Substitutions in a nanobody directed at an ABM domain-containing protein

The target is an ABM domain-containing protein from Pseudomonadota.

Target sequence: MSQPIKLVAMMDLKTDAWPNIAAAVEQCVTLSRQEPGNMSYTVNKDLDKADRIVFIECWANEAAIDEHNSTAHFQNLIKTVEPYLREPMQLLKLSEITTF

Starting nanobody, numbered sequentially along the chain: EVQLLESGGGEVQPGGSLRLSCAASGFTLSKVWVSWYRQAPGKQREWVSTITILGDTYYAESVKGRFTISRDNAKNTLYLQMSSLRAEDTAVYYCAKVWPAPGLNPESSDSVDYWGQGTLVTVKP

All structures and binding effects described here are computational predictions, not experimental measurements.

1. The substitutions L54P, G103P, L104R and N105Y are together predicted to improve binding, and the variant replaces the starting design as the incumbent. In CDR3, Pro103 rests against target Glu82, and the backbone hydrogen bond to that residue passes from Gly103 to Arg104. Pro54 in CDR2 grazes target Gln75, while Tyr105 has no stable partner in this model. Binder Pro100 gains contact with target Phe74, and Pro102 loses target Met89. No single substitution can be credited.

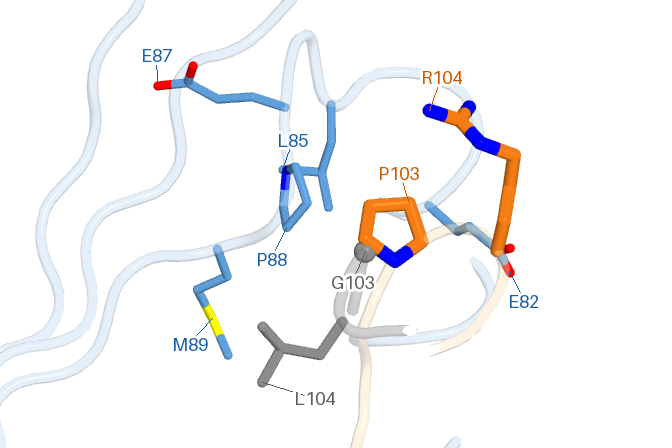
G103P and L104R beside target Glu82, Leu85 and Pro88, with old side chains in gray, new ones in orange and target residues in blue. In every panel, a dashed line is a polar contact in that particular model; the text follows the consensus of the predictions, so the two can differ.

2. Combining P54E, A101I and Y114T gives a design that ranks worse than the incumbent. Tyr114 in CDR3 lies against target Glu62 and hydrogen-bonds to both it and target Lys93, whereas the shorter threonine holds neither. This loss is the likeliest cause, although Glu54 also gives up a light touch on target Gln75.

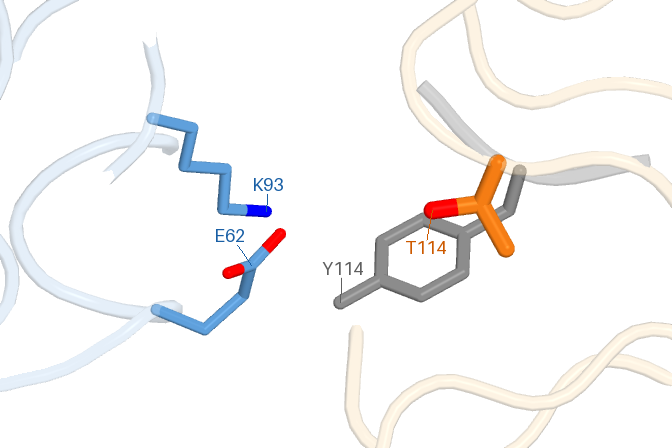
Y114T with target Glu62 and Lys93.

3. On its own, W33N in CDR1 is predicted to be helpful and is carried forward. Neither side chain engages the target steadily, but new packing appears elsewhere: binder Lys31, Ile53 and Pro102 meet target Ser70, Asn69 and Leu85, respectively. Removing the bulky indole may let the loops settle more closely.

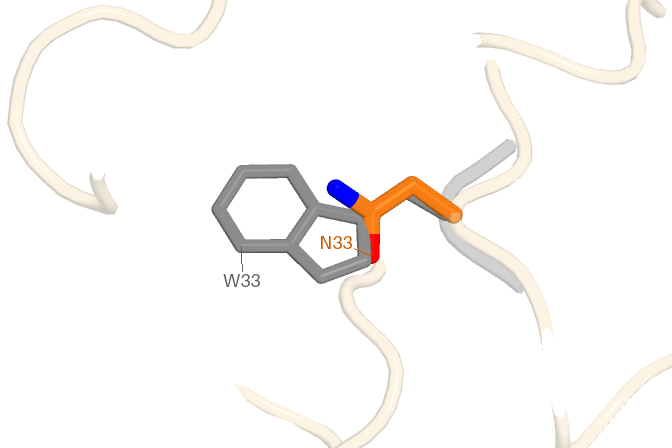
W33N, with no target residue near enough to draw.

4. The CDR3 pair P106L and S111L ranks better and joins the incumbent. Neither position makes a lasting contact with the target before or after the change, so the contacts do not explain the gain.

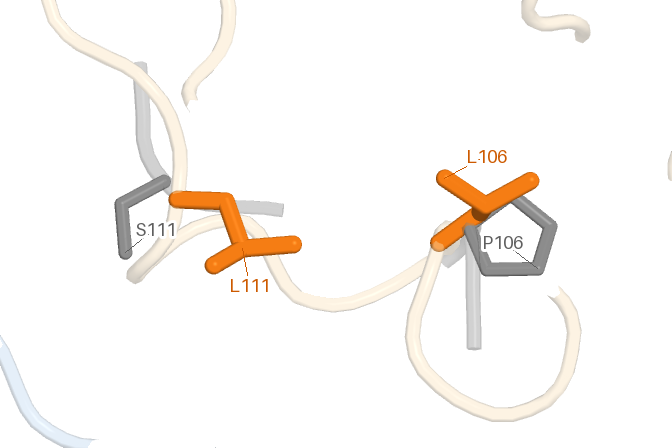
S111L and P106L, with no target residue within drawing range.

5. Together, I53L, A101G, Y105F and D113K are predicted to destabilize the complex severely. Binder Asp113 pairs with target Lys93; lysine instead forms salt bridges with target Glu62 and Asp66, which do not rescue the design. Leu53 keeps target Ser70 but loses Asn69. Phe105 preserves the packing that Tyr105 by now makes on target Leu85, Glu87 and Pro88, suggesting that the damage lies with the other substitutions.

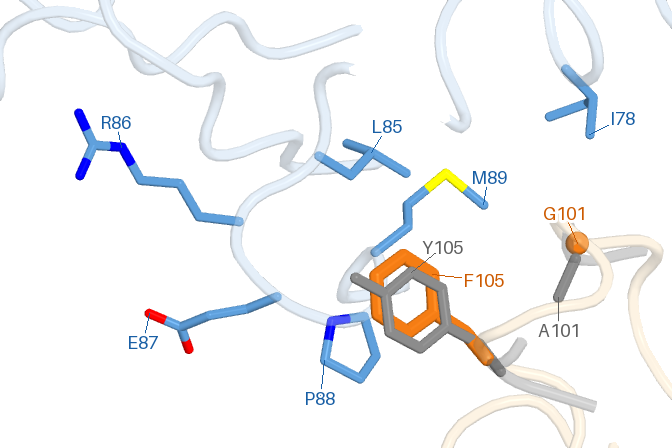
Y105F and A101G near target Ile78, Leu85, Glu87 and Pro88.

6. The set F27M, K31G, I53F and K97Y ranks far worse, and the nanobody can no longer be placed reliably on the target. In the incumbent, Lys31 forms a salt bridge with target Glu67, Lys97 pairs with target Glu62 and Asp66, and Ile53 sits against target Asn69 and Ser70. Withdrawing both positive charges from this acidic helix plausibly accounts for much of the loss.

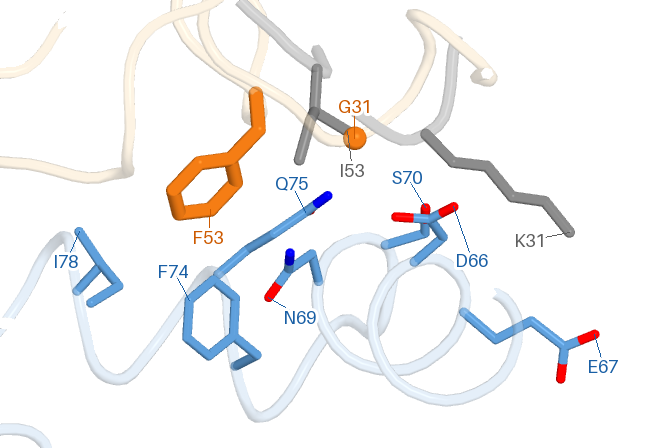
I53F and K31G beside target Asp66, Glu67, Asn69 and Ser70.

7. Exchanging acidic residues in CDR3 through E107D and S109E is expected to enhance affinity, and both substitutions are retained. Neither position has a steady target partner in either design, and binder Trp99 loses its contact with target Leu7. The interface offers no evident reason for the improvement.

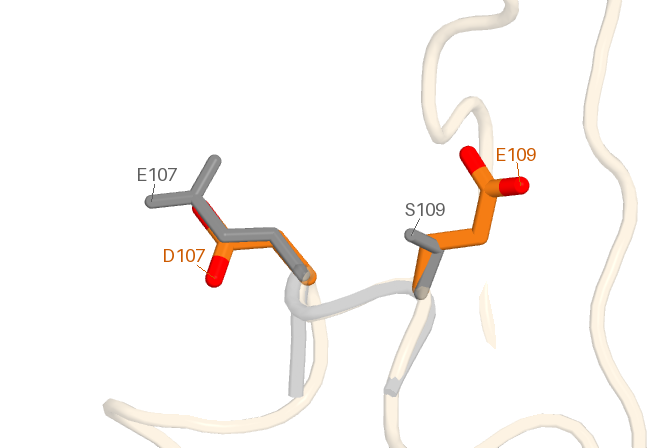
E107D and S109E, with no target residue close enough to show.

8. With F27P, P102N and Y114V, binding is predicted to be greatly impaired. Binder Pro102 nestles among target Ile78, Glu82 and Leu85; asparagine hydrogen-bonds to the Ile78 backbone but packs only against Glu82. Val114 loses the tyrosine's bonds to target Glu62 and Lys93. Both losses probably matter, and a new salt bridge from binder Arg104 to target Glu82 does not offset them.

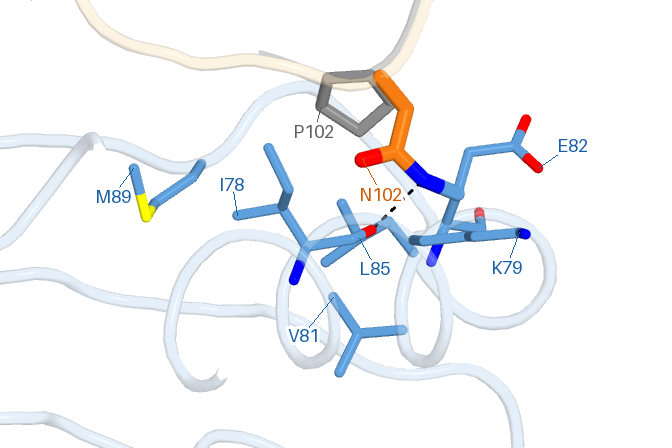
P102N among target Ile78, Glu82 and Leu85.

9. Introducing K97I, W99D and A101V is predicted to be very harmful, leaving no trustworthy bound arrangement. The incumbent's Trp99 covers target Ile65, Leu91 and Lys93, spanning helix and strand. Aspartate would bring a small, charged group to this largely nonpolar patch, while Ile97 cannot form salt bridges with target Glu62 and Asp66. Either change could be responsible.

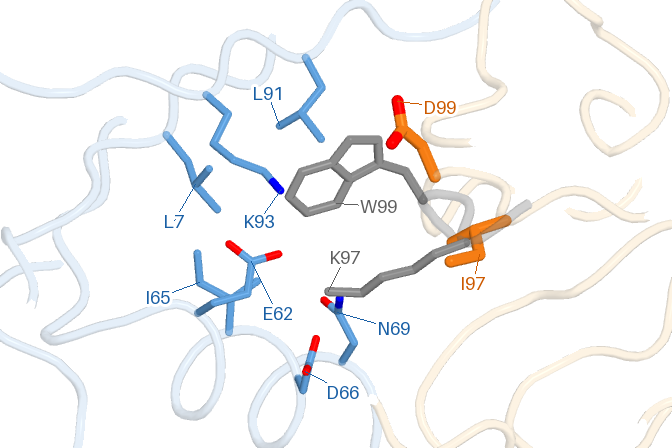
W99D and K97I with target Glu62, Ile65, Asp66, Leu91 and Lys93.

10. A variant carrying A101V and Y105N ranks far worse. Asn105 keeps target Pro88 and hydrogen-bonds to the backbone of target Met89, but abandons Leu85 and Glu87. Binder Arg104 also loses its bond to the target Glu82 backbone. Since Val101 gains packing on Met89, the missing aromatic ring is the more likely cause.

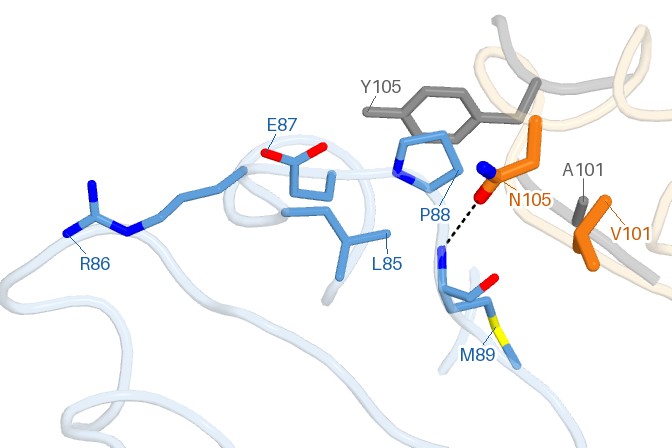
Y105N and A101V along the target loop from Leu85 to Met89.

11. Pairing F27P with Y114F is expected to reduce affinity. Binder position 27 only brushes target Asp66 with either residue, but Phe114 loses all steady contact with target Glu62 and Lys93. The tyrosine hydroxyl therefore appears to hold the ring in place, although an effect of proline on the CDR1 backbone cannot be excluded.

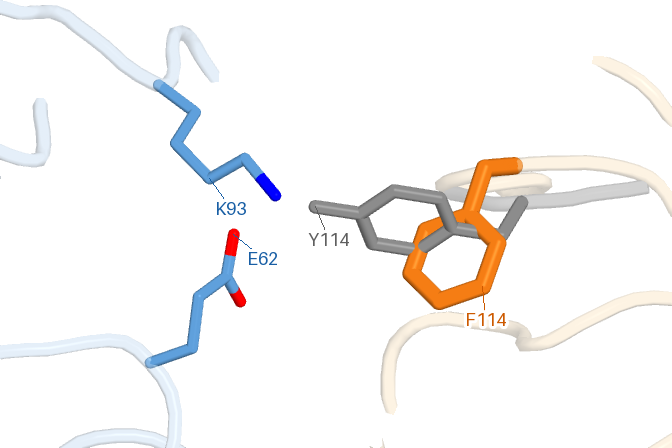
Y114F beside target Glu62 and Lys93.

12. The combination of P54L, A101G and D113G is predicted to destabilize the complex markedly. Gly113 forfeits the salt bridge to target Lys93, and binder Lys31 no longer packs against target Asp66 and Ser70. Removing the like-charge proximity of binder Asp113 to target Glu62 seems insufficient compensation, and the added glycines may also loosen CDR3.

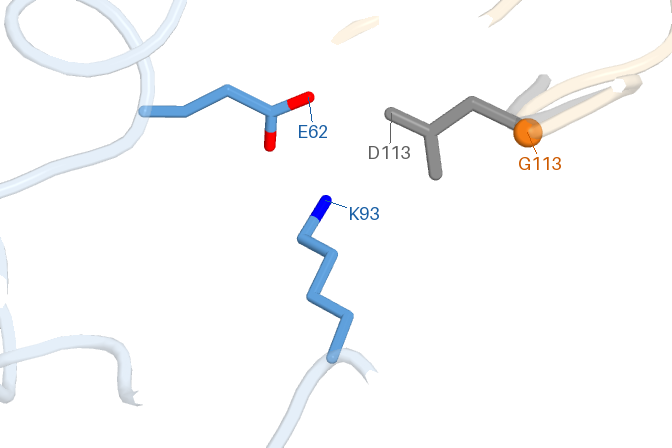
D113G with target Glu62 and Lys93.

13. Applied together, V32A, A101T and S108T are predicted to stabilize the complex and pass into the incumbent. Thr108 reaches target Pro88, where serine had no steady contact, and binder Trp99 regains target Leu7. Thr101 only skims target Ile78. The added packing may outweigh the contact with target Asp66 that disappears when binder Val32 is shortened.

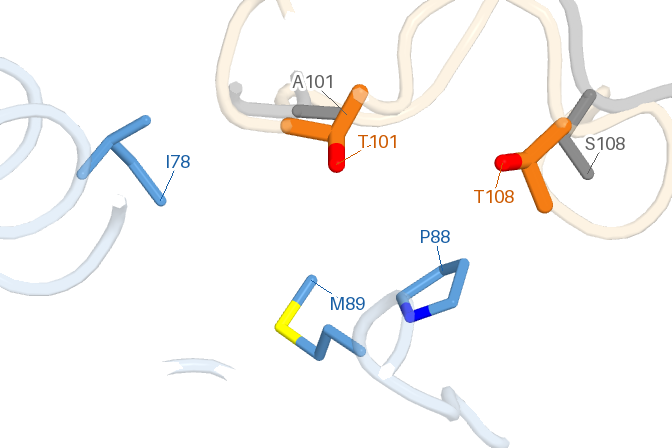
A101T and S108T near target Ile78, Pro88 and Met89.

14. A design with P54G and Y105Q ranks far below the incumbent. Pro54, which now presses against target Gln75, gives way to a glycine without a steady partner. Gln105 keeps target Pro88 and bonds to the Met89 backbone, but loses the tyrosine's packing on target Leu85 and Glu87 and its bond to the Leu85 backbone. Binder Arg104 and Thr108 also lose contacts with this loop, suggesting that the ring helps to organize its neighbours.

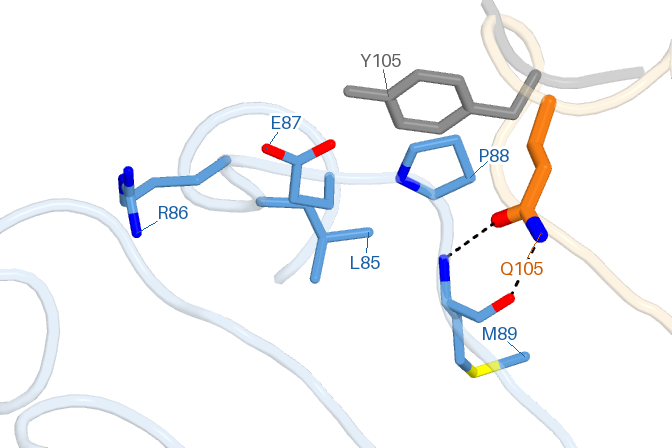
Y105Q beside target Leu85, Glu87, Pro88 and Met89.

15. Tested alone, Y105F is predicted to be harmless, ranking about level with the incumbent, which keeps its tyrosine. Phenylalanine loses the hydrogen bond to the target Leu85 backbone but still lies against Leu85, Glu87 and Pro88, while binder Arg104 gains a salt bridge to target Glu82. The ring seems to matter more than the hydroxyl here, which makes Y105F an unlikely cause of the decline in trial 5.

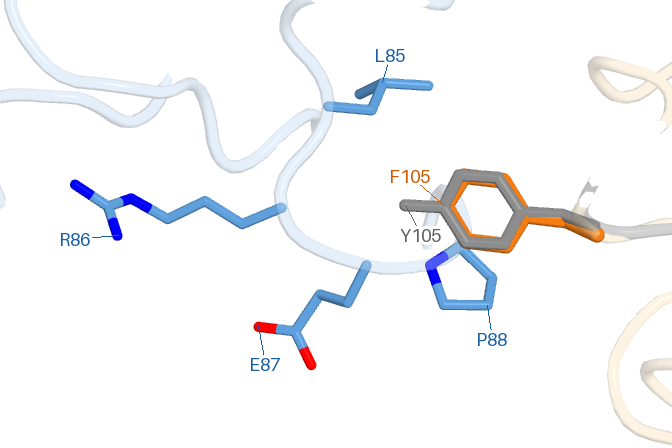
Y105F with target Leu85, Arg86, Glu87 and Pro88.

16. The substitutions P103K and L111I are predicted to impair binding. Despite its complementary charge, Lys103 merely grazes target Glu82, as the incumbent's proline does. Ile111 loses faint contacts with target Pro88 and Met89, and binder Trp99 and Thr108 part from target Leu7 and Pro88, respectively. A shift in the shape of CDR3 could explain these scattered losses.

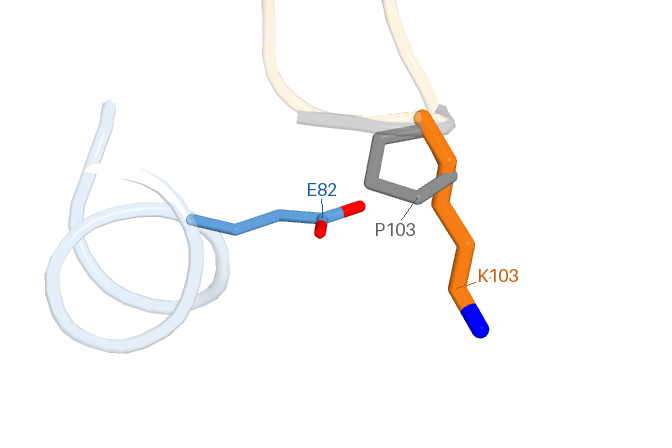
P103K next to target Glu82.

17. When P103E accompanies Y105Q, the design ranks worse. Glu103 makes only marginal contact with target Glu82. Gln105 again trades target Leu85 and Glu87 for Met89 while keeping Pro88, and binder Thr108 loses its hold on Pro88. As in trials 10 and 14, an amide appears to be a poor replacement for the ring, although none of these trials isolates it.

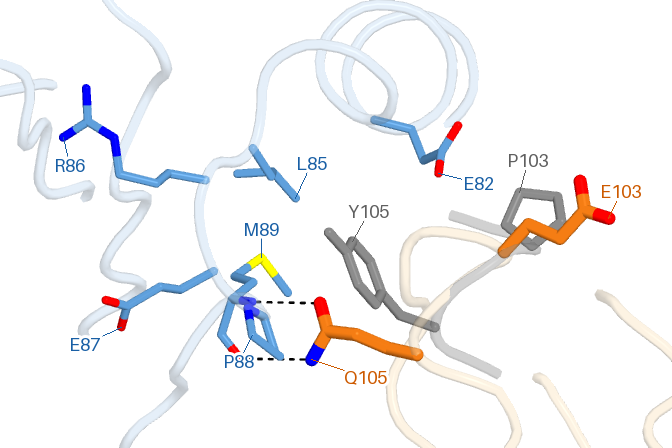
Y105Q and P103E near target Glu82, Leu85, Pro88 and Met89.

18. Making both P102Y and Y114N is expected to reduce affinity sharply. Tyr102 stays against target Glu82 and Leu85 and bonds to the Glu82 backbone, but it loses Ile78, and binder Arg104 loses its own bond to that backbone. Asn114 engages neither target Glu62 nor Lys93, so polarity without the reach of tyrosine seems inadequate.

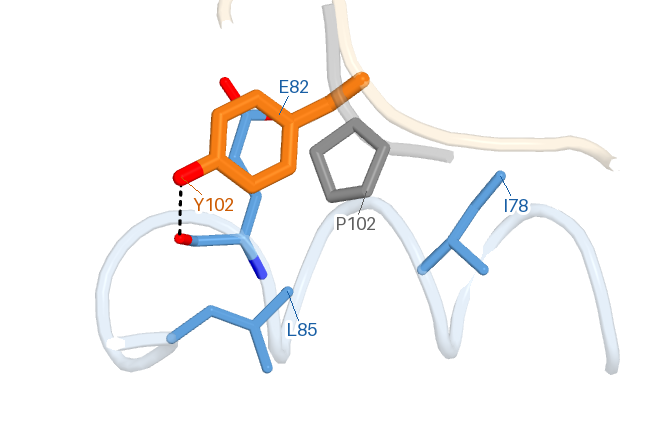
P102Y among target Ile78, Glu82 and Leu85.

19. Replacing two CDR3 prolines through P100Y and P102K is predicted to be strongly harmful. Tyr100 contacts target Ile78 and Met89 in place of Asn69 and Phe74, while Lys102 retains none of the proline's packing on target Ile78, Glu82 and Leu85. The prolines probably supply both a compact nonpolar surface and a constrained loop shape.

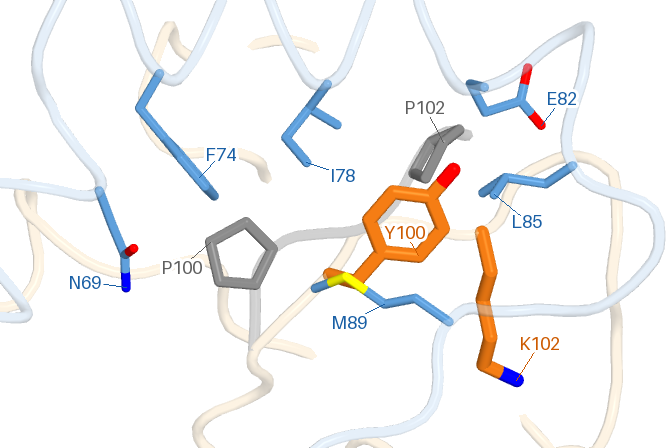
P100Y and P102K with target Asn69, Phe74, Ile78, Glu82 and Leu85.

The best design overall is the incumbent established in trial 13. It carries V32A, W33N, L54P, A101T, G103P, L104R, N105Y, P106L, E107D, S108T, S109E and S111L, ranks far better than the starting nanobody, and has a confidently predicted interface.

Final sequence: EVQLLESGGGEVQPGGSLRLSCAASGFTLSKANVSWYRQAPGKQREWVSTITIPGDTYYAESVKGRFTISRDNAKNTLYLQMSSLRAEDTAVYYCAKVWPTPPRYLDTEDLVDYWGQGTLVTVKP

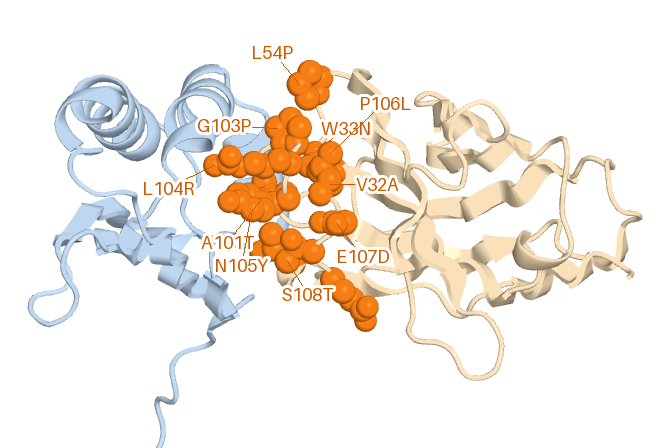
The whole final complex, with the target in pale blue, the binder in pale orange and side chains that differ from the start as orange spheres.

Against this target, the predictions favor positive charge facing the acidic helix, with binder Lys31 at target Glu67 and binder Lys97 at target Glu62 and Asp66. Nearby, they favor an aspartate at binder position 113 for target Lys93, and a tyrosine at 114, hydroxyl included, for target Glu62 and Lys93. The nonpolar patch of target Leu7, Ile65 and Leu91 suits the large aromatic Trp99. Compact nonpolar binder residues serve elsewhere: Ile53, Pro54 and Pro100 along the target stretch from Asn69 to Gln75, and Pro102 against target Ile78 and Leu85. At the target loop from Leu85 to Pro88, the models prefer tyrosine or phenylalanine at binder position 105, supported by backbone hydrogen bonds involving Arg104 and by packing from Thr108.

The predictions argue against removing the two lysines or Trp99, replacing the interface prolines, placing an amide at 105, or altering Asp113 or Tyr114, though this evidence comes from grouped substitutions. A new salt bridge or hydrogen bond repeatedly fails to rescue a design that loses established packing. Positions without steady target contact, exemplified by Asn33, can still improve predicted binding when the main interface is preserved.